# How an antibody Fv reads a helical face and its loops: a study guide

## The starting design and how it sits

The target is a Tox-REase-7 domain-containing protein from Actinomycetes, and the binder is an antibody Fv made of a VH and a VL. Residues are numbered sequentially along each chain shown.

Target: MAGVRAAGTTGESLAGIVKNTTRIPSASGKAAYRIPDELNSSVLGEVKNVGSLGYSSQIRDFHTYAVTNDLEFVLYVRPSTVFRGQLAQLEKYGGVTRVDVPGL

Starting design: VH: DVQLQESGPSLVKPSQTLSLTCSVTGDSIDIMVWSWIRKFPGNRLEYMGFVWPEDKPSYNPSLKSRISITRDTSKNQYYLDLNSVTTEDTATYYCANRYGPYWGQGTLVTVSA VL: DIVLTQSPATLSVTPGNSVSLSCRASQSVRNKLHWYQQKSHESPRLLIKYKSRLVSGIPSRFSGSGSGTDFTLSINSVETEDFGMYFCQQSKRNPWTFGGGTKLEIK

Computed backbone of the complex, before any changes:
């Protein structure tokens, strides 16, 4: 069965996370809501299968929710992914945990 | 490289306001979560609160009527004001980023008549 | 308030041996338990966040584990620079609280 799923779904399997469907508010107001790929009592996580990643309104909304709800904020990315700008700063200060997922 | 430095008085009289500044160099304080922690004589640590741009500051409830944590992005500084101090507020005060490795060296503040 | 009880109060170890430091919470803090080191005349330094997440720049001989009320900081093959105070801290419930500390000293 070649059940091809979106890249994010495949990345969730590689990252070993259970896909979340619960909506959270978009504090930035740039979307009606956000759906993080992982959301539980301890972690807000998101899979980003990209070569470069910045502090977008989506990432800002996830970060805001994680701080407000006292959750670890985790980004699952390629080993080669480059964090840019404020996202690189956020990682440097420990505000987001980077997890490299080979195979993304 | 990122450095945090506390500044302010080393001696404050009871009933006065203790005011400290944390100066951050090497990076902007924007978007980050910045804390004040103090260490009492006898090695007891107390988390006082934090400030960040996305919501109101968060305070230790035991201090909530007396504490204010604010920031000034243009000066790359954040501040602690603690009102109505007593000798029990004598401690070493640290500024730090909440989730990571950057701490100031600490400043001892003595509250005495 | 959530009380964090650290044991032992003092732990004597010969460099090269491994140790485990205990932190018990009076109620579940889930993964919201963090570990700090403080050497004499220095600021605290965050070692482990969220139970087991090693902070960038901290040696891999440090590790954290545990469950909602019982947590352990492990130091594999203790080095001379590791001696000092160790504190656990919870961020599950405001006020955030610290344990009373464990002093790691040379045997």
């Amino acid at each position: 069965m070649a059940g091809v799923r979106a890249a994010g779904t495949t990345g969730e399997s590689l990252a070993g996370i259970v896909k979340n469907t619960t909506r959270i508010p978009s504090a930035s107001g740039k979307a009606a809501y956000r759906i993080p790929d992982e959301l539980n009592s301890s972690v807000l996580g998101e899979v980003k299968n990209v070569g470069s990643l910045g502090y977008s309104s989506q990432i800002r909304d996830f970060h805001t929710y994680a701080v407000t709800n006292d959750l670890e904020f985790v980004l699952y990315v390629r080993p080669s992914t480059v964090f840019r700008g404020q996202l690189a700063q956020l990682e440097k200060y420990g505000g987001v945990t980077r997890v490299d997922v080979p195979g993304l | 490289d990122v450095q945090l430095q506390e500044s302010g008085p080393s001696l404050v009289k009871p009933s006065q306001t203790l005011s400290l500044t944390c100066s951050v160099t090497g990076d902007s304080i924007d978007i980050m979560v910045w804390s004040w922690i103090r260490k009492f004589p006898g090695n007891r640590l107390e988390y006082m609160g934090f400030v960040w741009p996305e919501d109101k500051p968060s305070y230790n409830p035991s201090l909530k009527s007396r504490i204010s944590i604010t920031r000034d992005t243009s000066k790359n500084q954040y501040y602690l004001d603690l009102n109505s101090v007593t000798t029990e507020d004598t401690a070493t005060y640290y500024c730090a980023n909440r989730y990571g490795p950057y701490w100031g060296q600490g400043t001892l503040v003595t509250v005495s008549a | 308030d959530i009380v964090l009880t650290q044991s032992p109060a003092t732990l004597s170890v010969t460099p090269g041996n491994s140790v485990s430091l205990s932190c018990r919470a009076s109620q579940s803090v889930r993964n919201k338990l963090h570990w700090y080191q403080q050497k004499s005349h220095e600021s605290p330094r965050l070692l482990i966040k969220y139970k087991s997440r090693l902070v960038s720049g901290i040696p891999s001989r440090f590790s954290g584990s545990g469950s909602g009320t019982d947590f352990t900081l492990s130091i594999n093959s203790v080095e001379t620079e590791d001696f000092g105070m160790y504190f656990c801290q919870q961020s599950k419930r405001n006020p955030w609280t610290f344990g009373g500390g464990t002093k790691l000293e040379i045997k």

VH covers the target's helices. Its D27 pairs with target K92, E54 pairs with target R60, and several side chains gather around target Y93. VL lies along the target's S41, S42, D70 and E72. Every structure and outcome here is computed by a prediction model, not measured, and real binding may differ. The starting design is the first reference; a variant replaces it only when predicted better.

## The R60 and K92 charges

In the reference, VH E54 forms a salt bridge with target R60 and packs against T64. VL N31 hydrogen-bonds to target S42, while VL K92 makes only slight contact with D70. Is the variant with VH E54N, VL N31S and VL K92R predicted to be the better binder here? No, it is predicted far worse, and the reference stays. N54 and R92 hold no steady contact, and S31 only grazes S42. A likely reason is that neutral asparagine cannot pair with R60's positive charge.

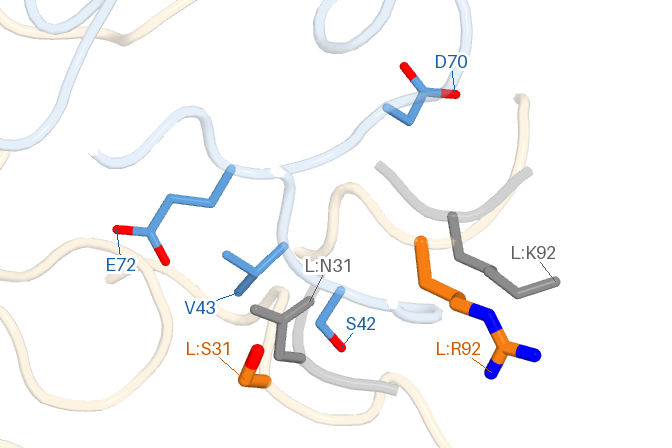
VL N31S and K92R near target S42, V43, D70 and E72, with old side chains gray, new ones orange and target residues blue. Here and below, any dashes link polar atoms that lie close in one sampled model; the text goes by what most predictions agree on, which may be fewer bonds.

The next round changes three VH residues: D27, which bridges to target K92 and also contacts Y93; E54, still paired with R60; and P101, which rests on Y93. Would you expect VH D27T, E54T and P101M to help this binder engage the target? No, the model expects them to hinder engagement badly, so the reference stays. T27 and M101 still meet Y93, but T54 touches nothing steadily. Threonine carries no charge, which probably costs both salt bridges.

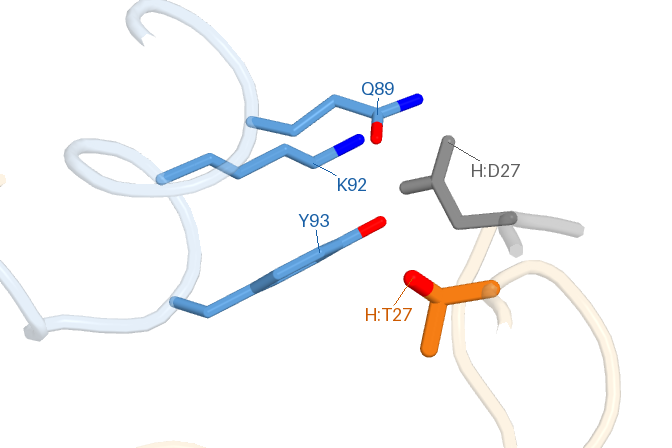
VH D27T beside target Q89, K92 and Y93.

Now E54 keeps its charge but gets shorter, and VH Y102, which lies against target K92 and Y93, gets larger. What do VH E54D and Y102W do to binding? Together they weaken it greatly, by prediction, and the reference holds. D54 has no steady contact, and W102 keeps Y93 but not K92. Aspartate is one carbon shorter than glutamate, so it may simply fall short of R60.

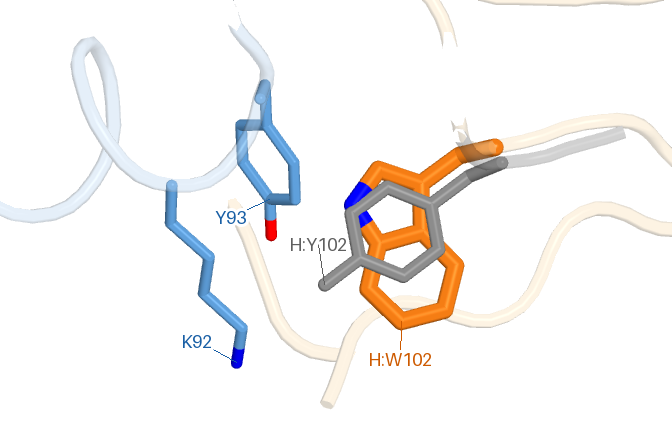
VH Y102W beside target K92 and Y93.

## CDR-H3 and its neighbor W52

VH N97 hydrogen-bonds to the backbone of target Y93 and packs on its side chain; VH Y99 packs on G94 and G95. Rate VH N97I with Y99H: helps, hurts, or neutral? Helps, according to the model, and this variant becomes the reference. I97 keeps only the packing on Y93, while H99 now hydrogen-bonds to target D70. Histidine's polar ring plausibly suits that acidic neighbor, though the round cannot separate the two changes.

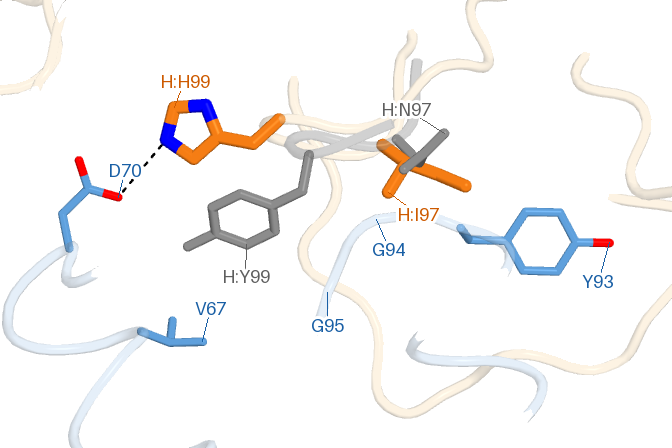
VH Y99H and N97I with target V67, D70, Y93, G94 and G95.

In the new reference, VH P101 packs on target Y93 and VL S91 hydrogen-bonds to D70. Is the variant with VH P101S and VL S91F predicted to be the better binder here? No, it is predicted worse, so the reference is kept. S101 makes no steady contact, and F91 only brushes D70. Small, polar serine probably offers little to the ring of Y93.

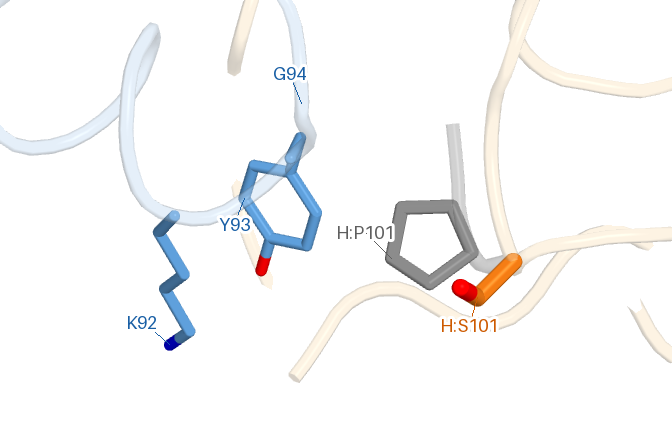
VH P101S near target K92, Y93 and G94.

VH W52 packs on target T64 and V67, while I97 packs on Y93. Would you expect VH W52M together with I97N, which restores the original asparagine, to help this binder engage the target? Yes, the pair is predicted to help, and it becomes the reference. M52 still covers V67 but gives up T64; N97 regains its hydrogen bond to Y93's backbone and keeps its packing. Asparagine's polar side chain may explain part of the gain, but M52 could matter as much.

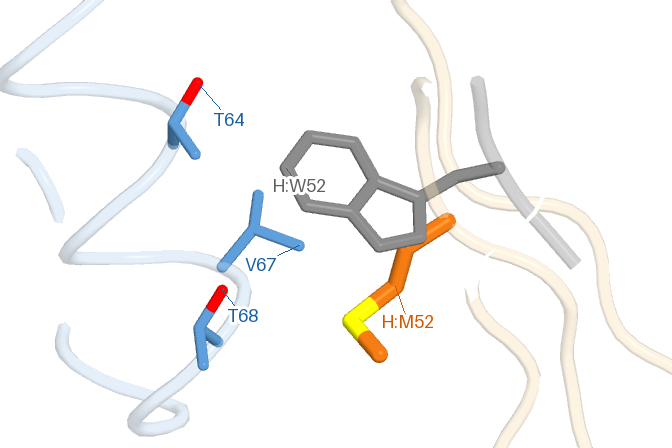
VH W52M near target T64, V67 and T68.

## The helical face and the D70 loop

VH I31 nestles against target Y55, Q86 and L90; neighboring P53 touches nothing steadily. What do VH I31V and P53Q do to binding? They are predicted to weaken it, and the reference stays. Q53 gains hydrogen bonds to Y55, T64 and R60's backbone, and E54 pairs with R60, yet V31 loses L90. The smaller valine may leave that nonpolar contact unfilled, though the new polar contacts make the result hard to explain fully.

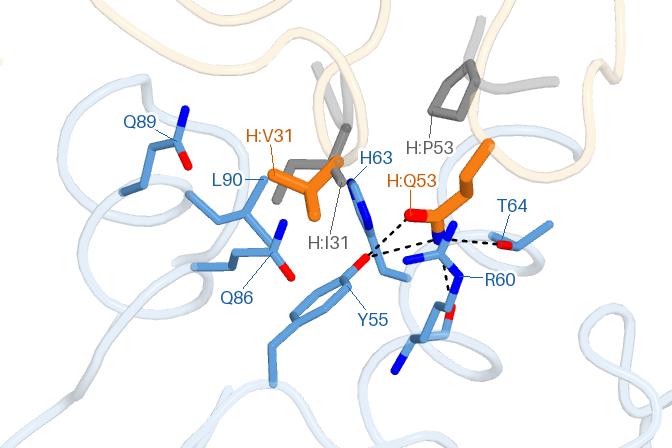
VH I31V and P53Q among target Y55, R60, H63, T64, Q86, Q89 and L90.

VH R98 forms a salt bridge with target D70 and hydrogen-bonds to V67's backbone. H99 also hydrogen-bonds to D70. Rate VH R98Y with H99Y: helps, hurts, or neutral? Hurts, and by a large margin in the prediction; the reference remains. Y98 still hydrogen-bonds to D70, and Y99 spreads over H63, V67, L90, Y93, G94 and G95. More contact does not rescue the pair, perhaps because tyrosine lacks arginine's positive charge for D70.

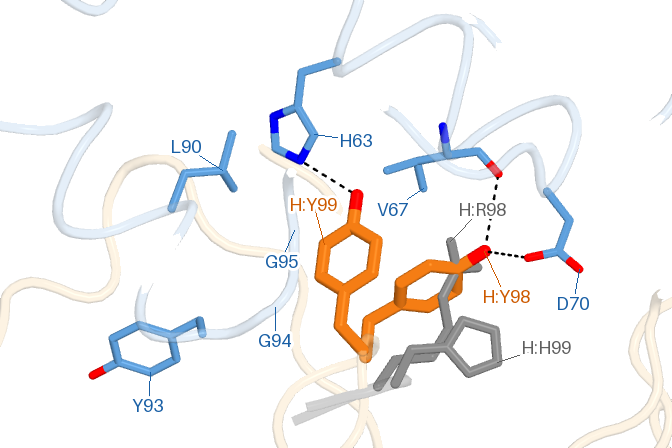
VH H99Y and R98Y with target H63, V67, D70, L90, Y93, G94 and G95.

VH D27 pairs with target K92 and also contacts Q89 and Y93; P53 remains without steady contact. Is the variant with VH D27E and P53A predicted to be the better binder here? No, it is predicted far worse, leaving the reference in place. E27 hydrogen-bonds to Q89 and packs on Y93 but loses K92, while A53 still touches nothing. The charge is unchanged, so glutamate's extra length may be what disturbs the pairing.

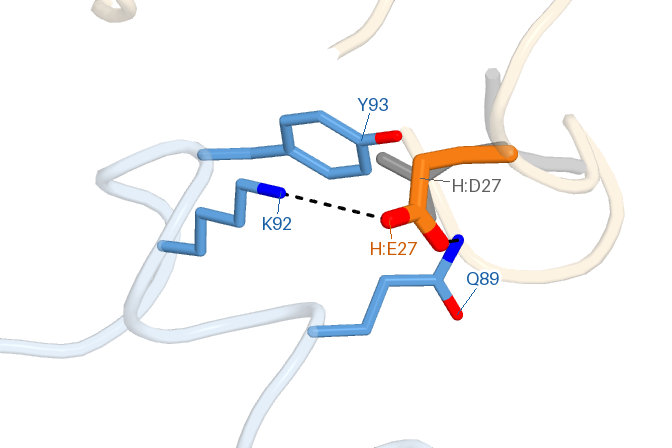
VH D27E beside target Q89, K92 and Y93.

## Where VH and VL share the loops

VH N97 again holds Y93 through a backbone hydrogen bond and packing, and VL N31 hydrogen-bonds to target S42. Would you expect VH N97Y and VL N31I to help this binder engage the target? No, they are predicted to hinder it strongly, and the reference stays. Y97 makes only loose contact with L90, Y93, G94 and G95; I31 packs on S42 without the hydrogen bond. Tyrosine's bulk is probably hard to fit where asparagine sat.

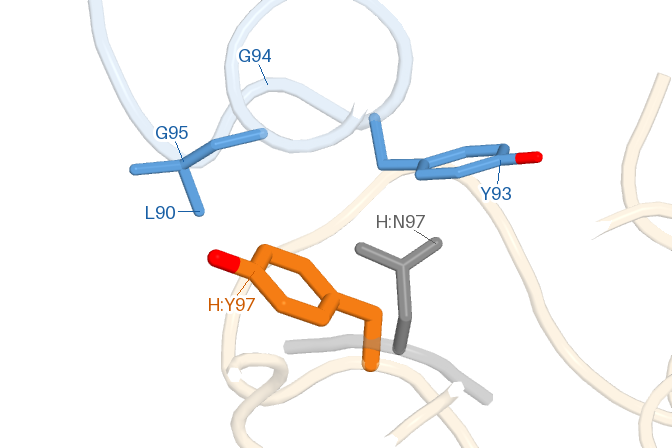
VH N97Y near target L90, Y93, G94 and G95.

VH D30 grazes target Q86, and VL K49 hydrogen-bonds to G94's backbone. What do VH D30G and VL K49H do to binding? The model expects them to weaken it greatly, so the reference is unchanged. G30 has no steady contact, and H49 packs on G94 instead of hydrogen-bonding. These modest local losses do not clearly explain so large a drop.

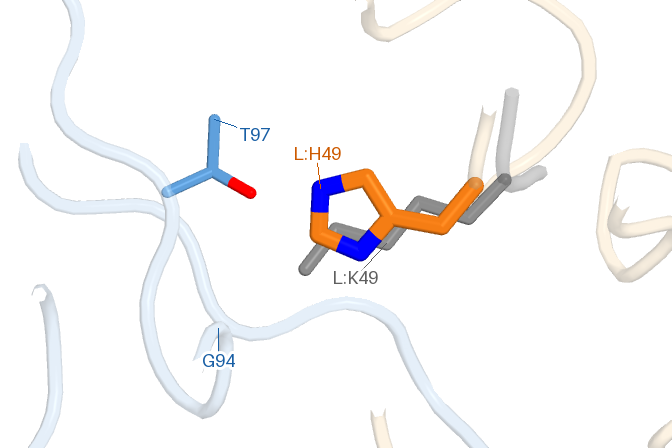
VL K49H near target G94 and T97.

VH G100 lies loosely by target Y93, and VL S91 hydrogen-bonds to D70. Rate VH G100A with VL S91R: helps, hurts, or neutral? Hurts, with a large predicted loss; the reference survives. A100 stays loosely near Y93 and G94, while R91 barely meets D70. Opposite charges should attract, so arginine's size may be the difficulty here.

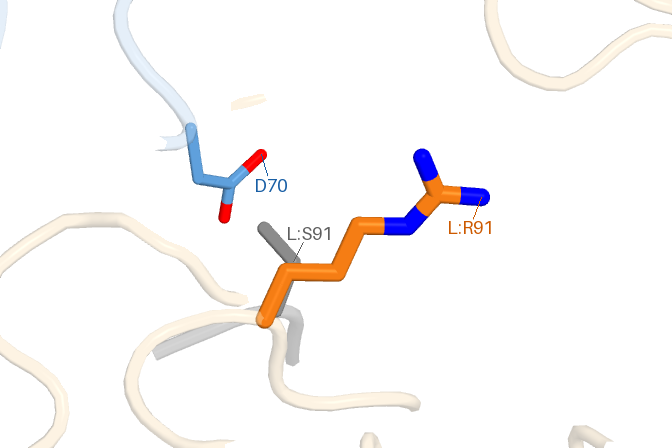
VL S91R beside target D70.

## The S42 and E72 edge

Three positions change next: VH P53, with no steady contact; VH P101, packed on target Y93; and VL N31, hydrogen-bonded to S42. Is the variant with VH P53Q, VH P101I and VL N31Y predicted to be the better binder here? Yes, it is predicted better and becomes the reference. Q53 hydrogen-bonds to Y55, R60 and T64, and I101 keeps Y93. Y31 packs on S42 and E72 and hydrogen-bonds to E72 and S42's backbone. Tyrosine's combination of size and polarity probably suits this edge, but the credit remains shared.

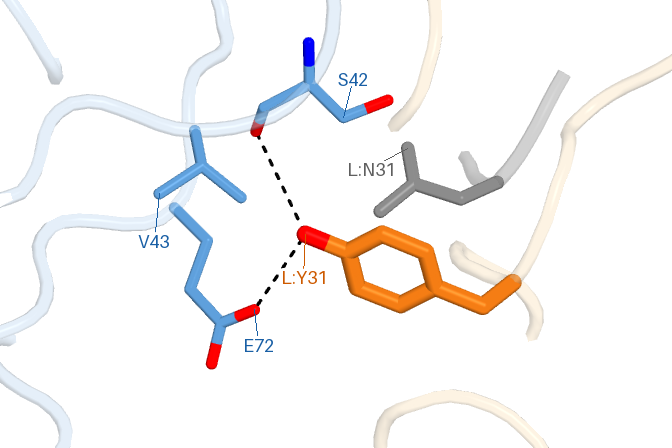
VL N31Y with target S42, V43 and E72.

In this reference, VH F50 packs on target V67, VH I101 on Y93 and VL Y50 on E72. Would you expect VH F50W, VH I101T and VL Y50F to help this binder engage the target? No, they are predicted to hinder engagement severely, and the reference stays. W50 and F50 keep their predecessors' packing, while T101 swaps packing for a hydrogen bond to Y93's backbone. Threonine's smaller, more polar side chain may suit Y93 less well, but the contacts hardly account for the size of the loss.

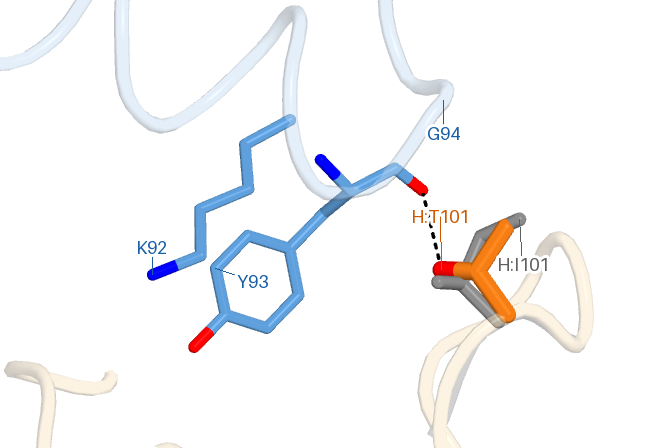
VH I101T near target K92, Y93 and G94.

The same two positions numbered 50, VH F50 on target V67 and VL Y50 on E72, now become polar. What do VH F50N and VL Y50Q do to binding? They are predicted to weaken it, and the reference holds. N50 loses V67 altogether, whereas Q50 replaces packing with a hydrogen bond to E72. Polar asparagine is likely a poor partner for nonpolar V67.

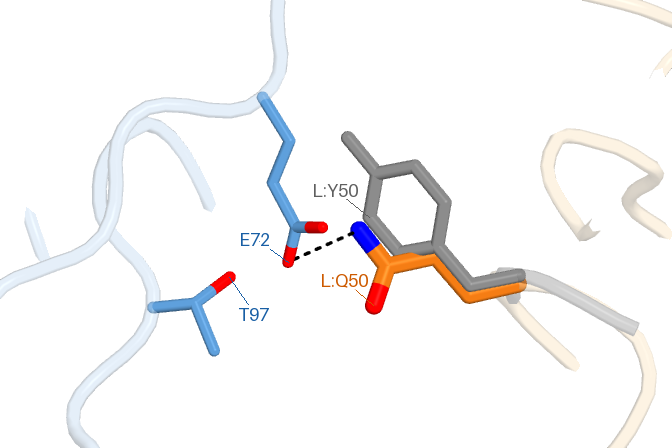
VL Y50Q beside target E72 and T97.

## Back to Y93 and the helices

VH N97 contacts target Y93's backbone and side chain, while VL N94 hydrogen-bonds to D70 through its own backbone. Rate VH N97S with VL N94D: helps, hurts, or neutral? Neutral, by prediction, so the reference is retained. S97 keeps the packing but not the hydrogen bond; D94 keeps its backbone bond despite bringing a like charge near D70. New contacts from VH D27 and S28 to Q89 may offset the losses.

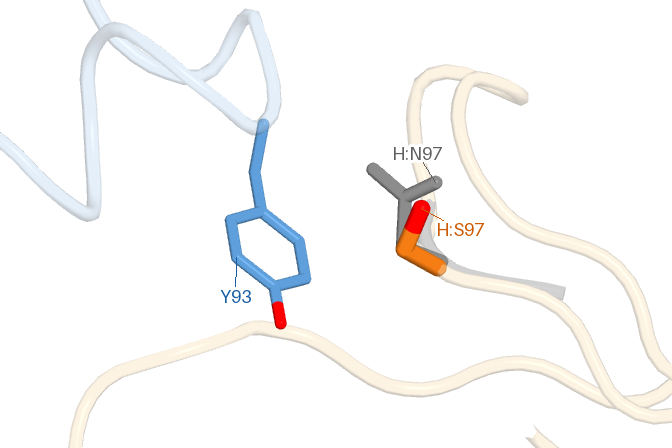
VH N97S beside target Y93.

VH I31 packs on target Y55, Q86 and L90. VL Y31 packs on S42 and E72 and hydrogen-bonds to both. Is the variant with VH I31M and VL Y31F predicted to be the better binder here? No, it is predicted far worse, and the reference stands. M31 trades L90 for Q89, and F31 keeps only S42. Phenylalanine has no hydroxyl, which probably explains the lost hydrogen bonds.

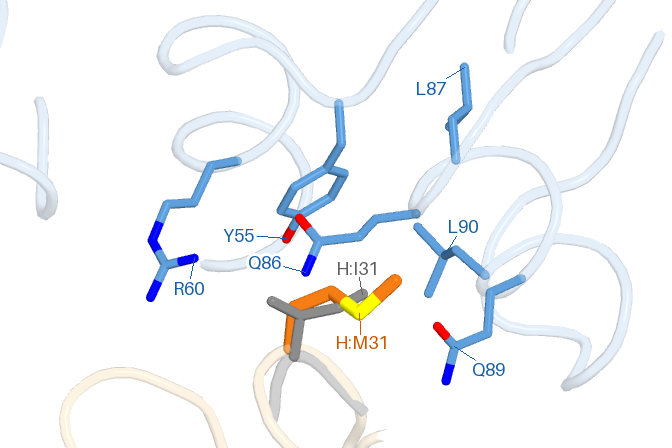
VH I31M among target Y55, R60, Q86, L87, Q89 and L90.

## The finished interface

The overall best is the variant with VH P53Q, VH P101I and VL N31Y, built on the earlier Y99H and W52M. VH N97 is back to its original identity. The model ranks this design far better than the start.

Final design: VH: DVQLQESGPSLVKPSQTLSLTCSVTGDSIDIMVWSWIRKFPGNRLEYMGFVMQEDKPSYNPSLKSRISITRDTSKNQYYLDLNSVTTEDTATYYCANRHGIYWGQGTLVTVSA VL: DIVLTQSPATLSVTPGNSVSLSCRASQSVRYKLHWYQQKSHESPRLLIKYKSRLVSGIPSRFSGSGSGTDFTLSINSVETEDFGMYFCQQSKRNPWTFGGGTKLEIK

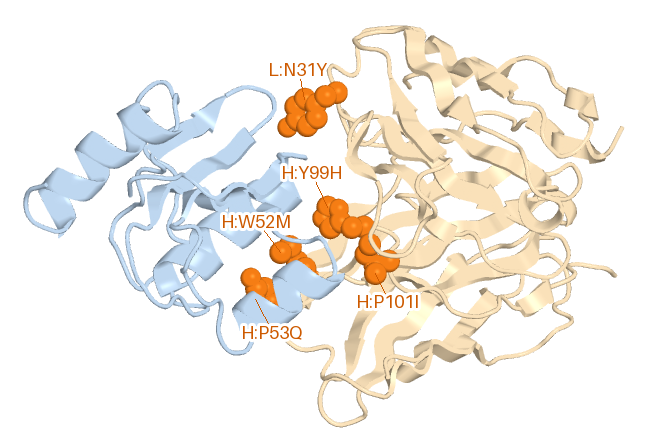
The whole final complex, with the target pale blue, the binder pale orange and side chains that differ from the start shown as orange spheres.

## What this target wants from a binder

The predictions favor acidic VH side chains of the right length: D27 for target K92 and E54 for R60. Every replacement tried at either position loses ground, though always alongside other changes. They also favor a positive R98 facing D70.

Around Y93, position 97 accepts asparagine or serine, while tyrosine fares badly. At 101, isoleucine belongs to the best design; serine and threonine appear only in weaker variants, as does methionine, so being nonpolar is not enough. VH I31 and F50 suit the nonpolar patches at L90 and V67, and the substitutes tried there all sit in losing variants.

On the VL side, a tyrosine at 31 offers both bulk and a hydroxyl to S42 and E72; serine, isoleucine and phenylalanine do worse in their combinations. Keeping Y50 and a small S91 also looks prudent. Q53 is less certain, since it appears in both a weaker and a stronger variant.

What to avoid is losing charge opposite R60, K92 or D70, crowding position 97, and trusting added contacts alone. Because most changes arrive together, these remain leanings of the model, not proven rules.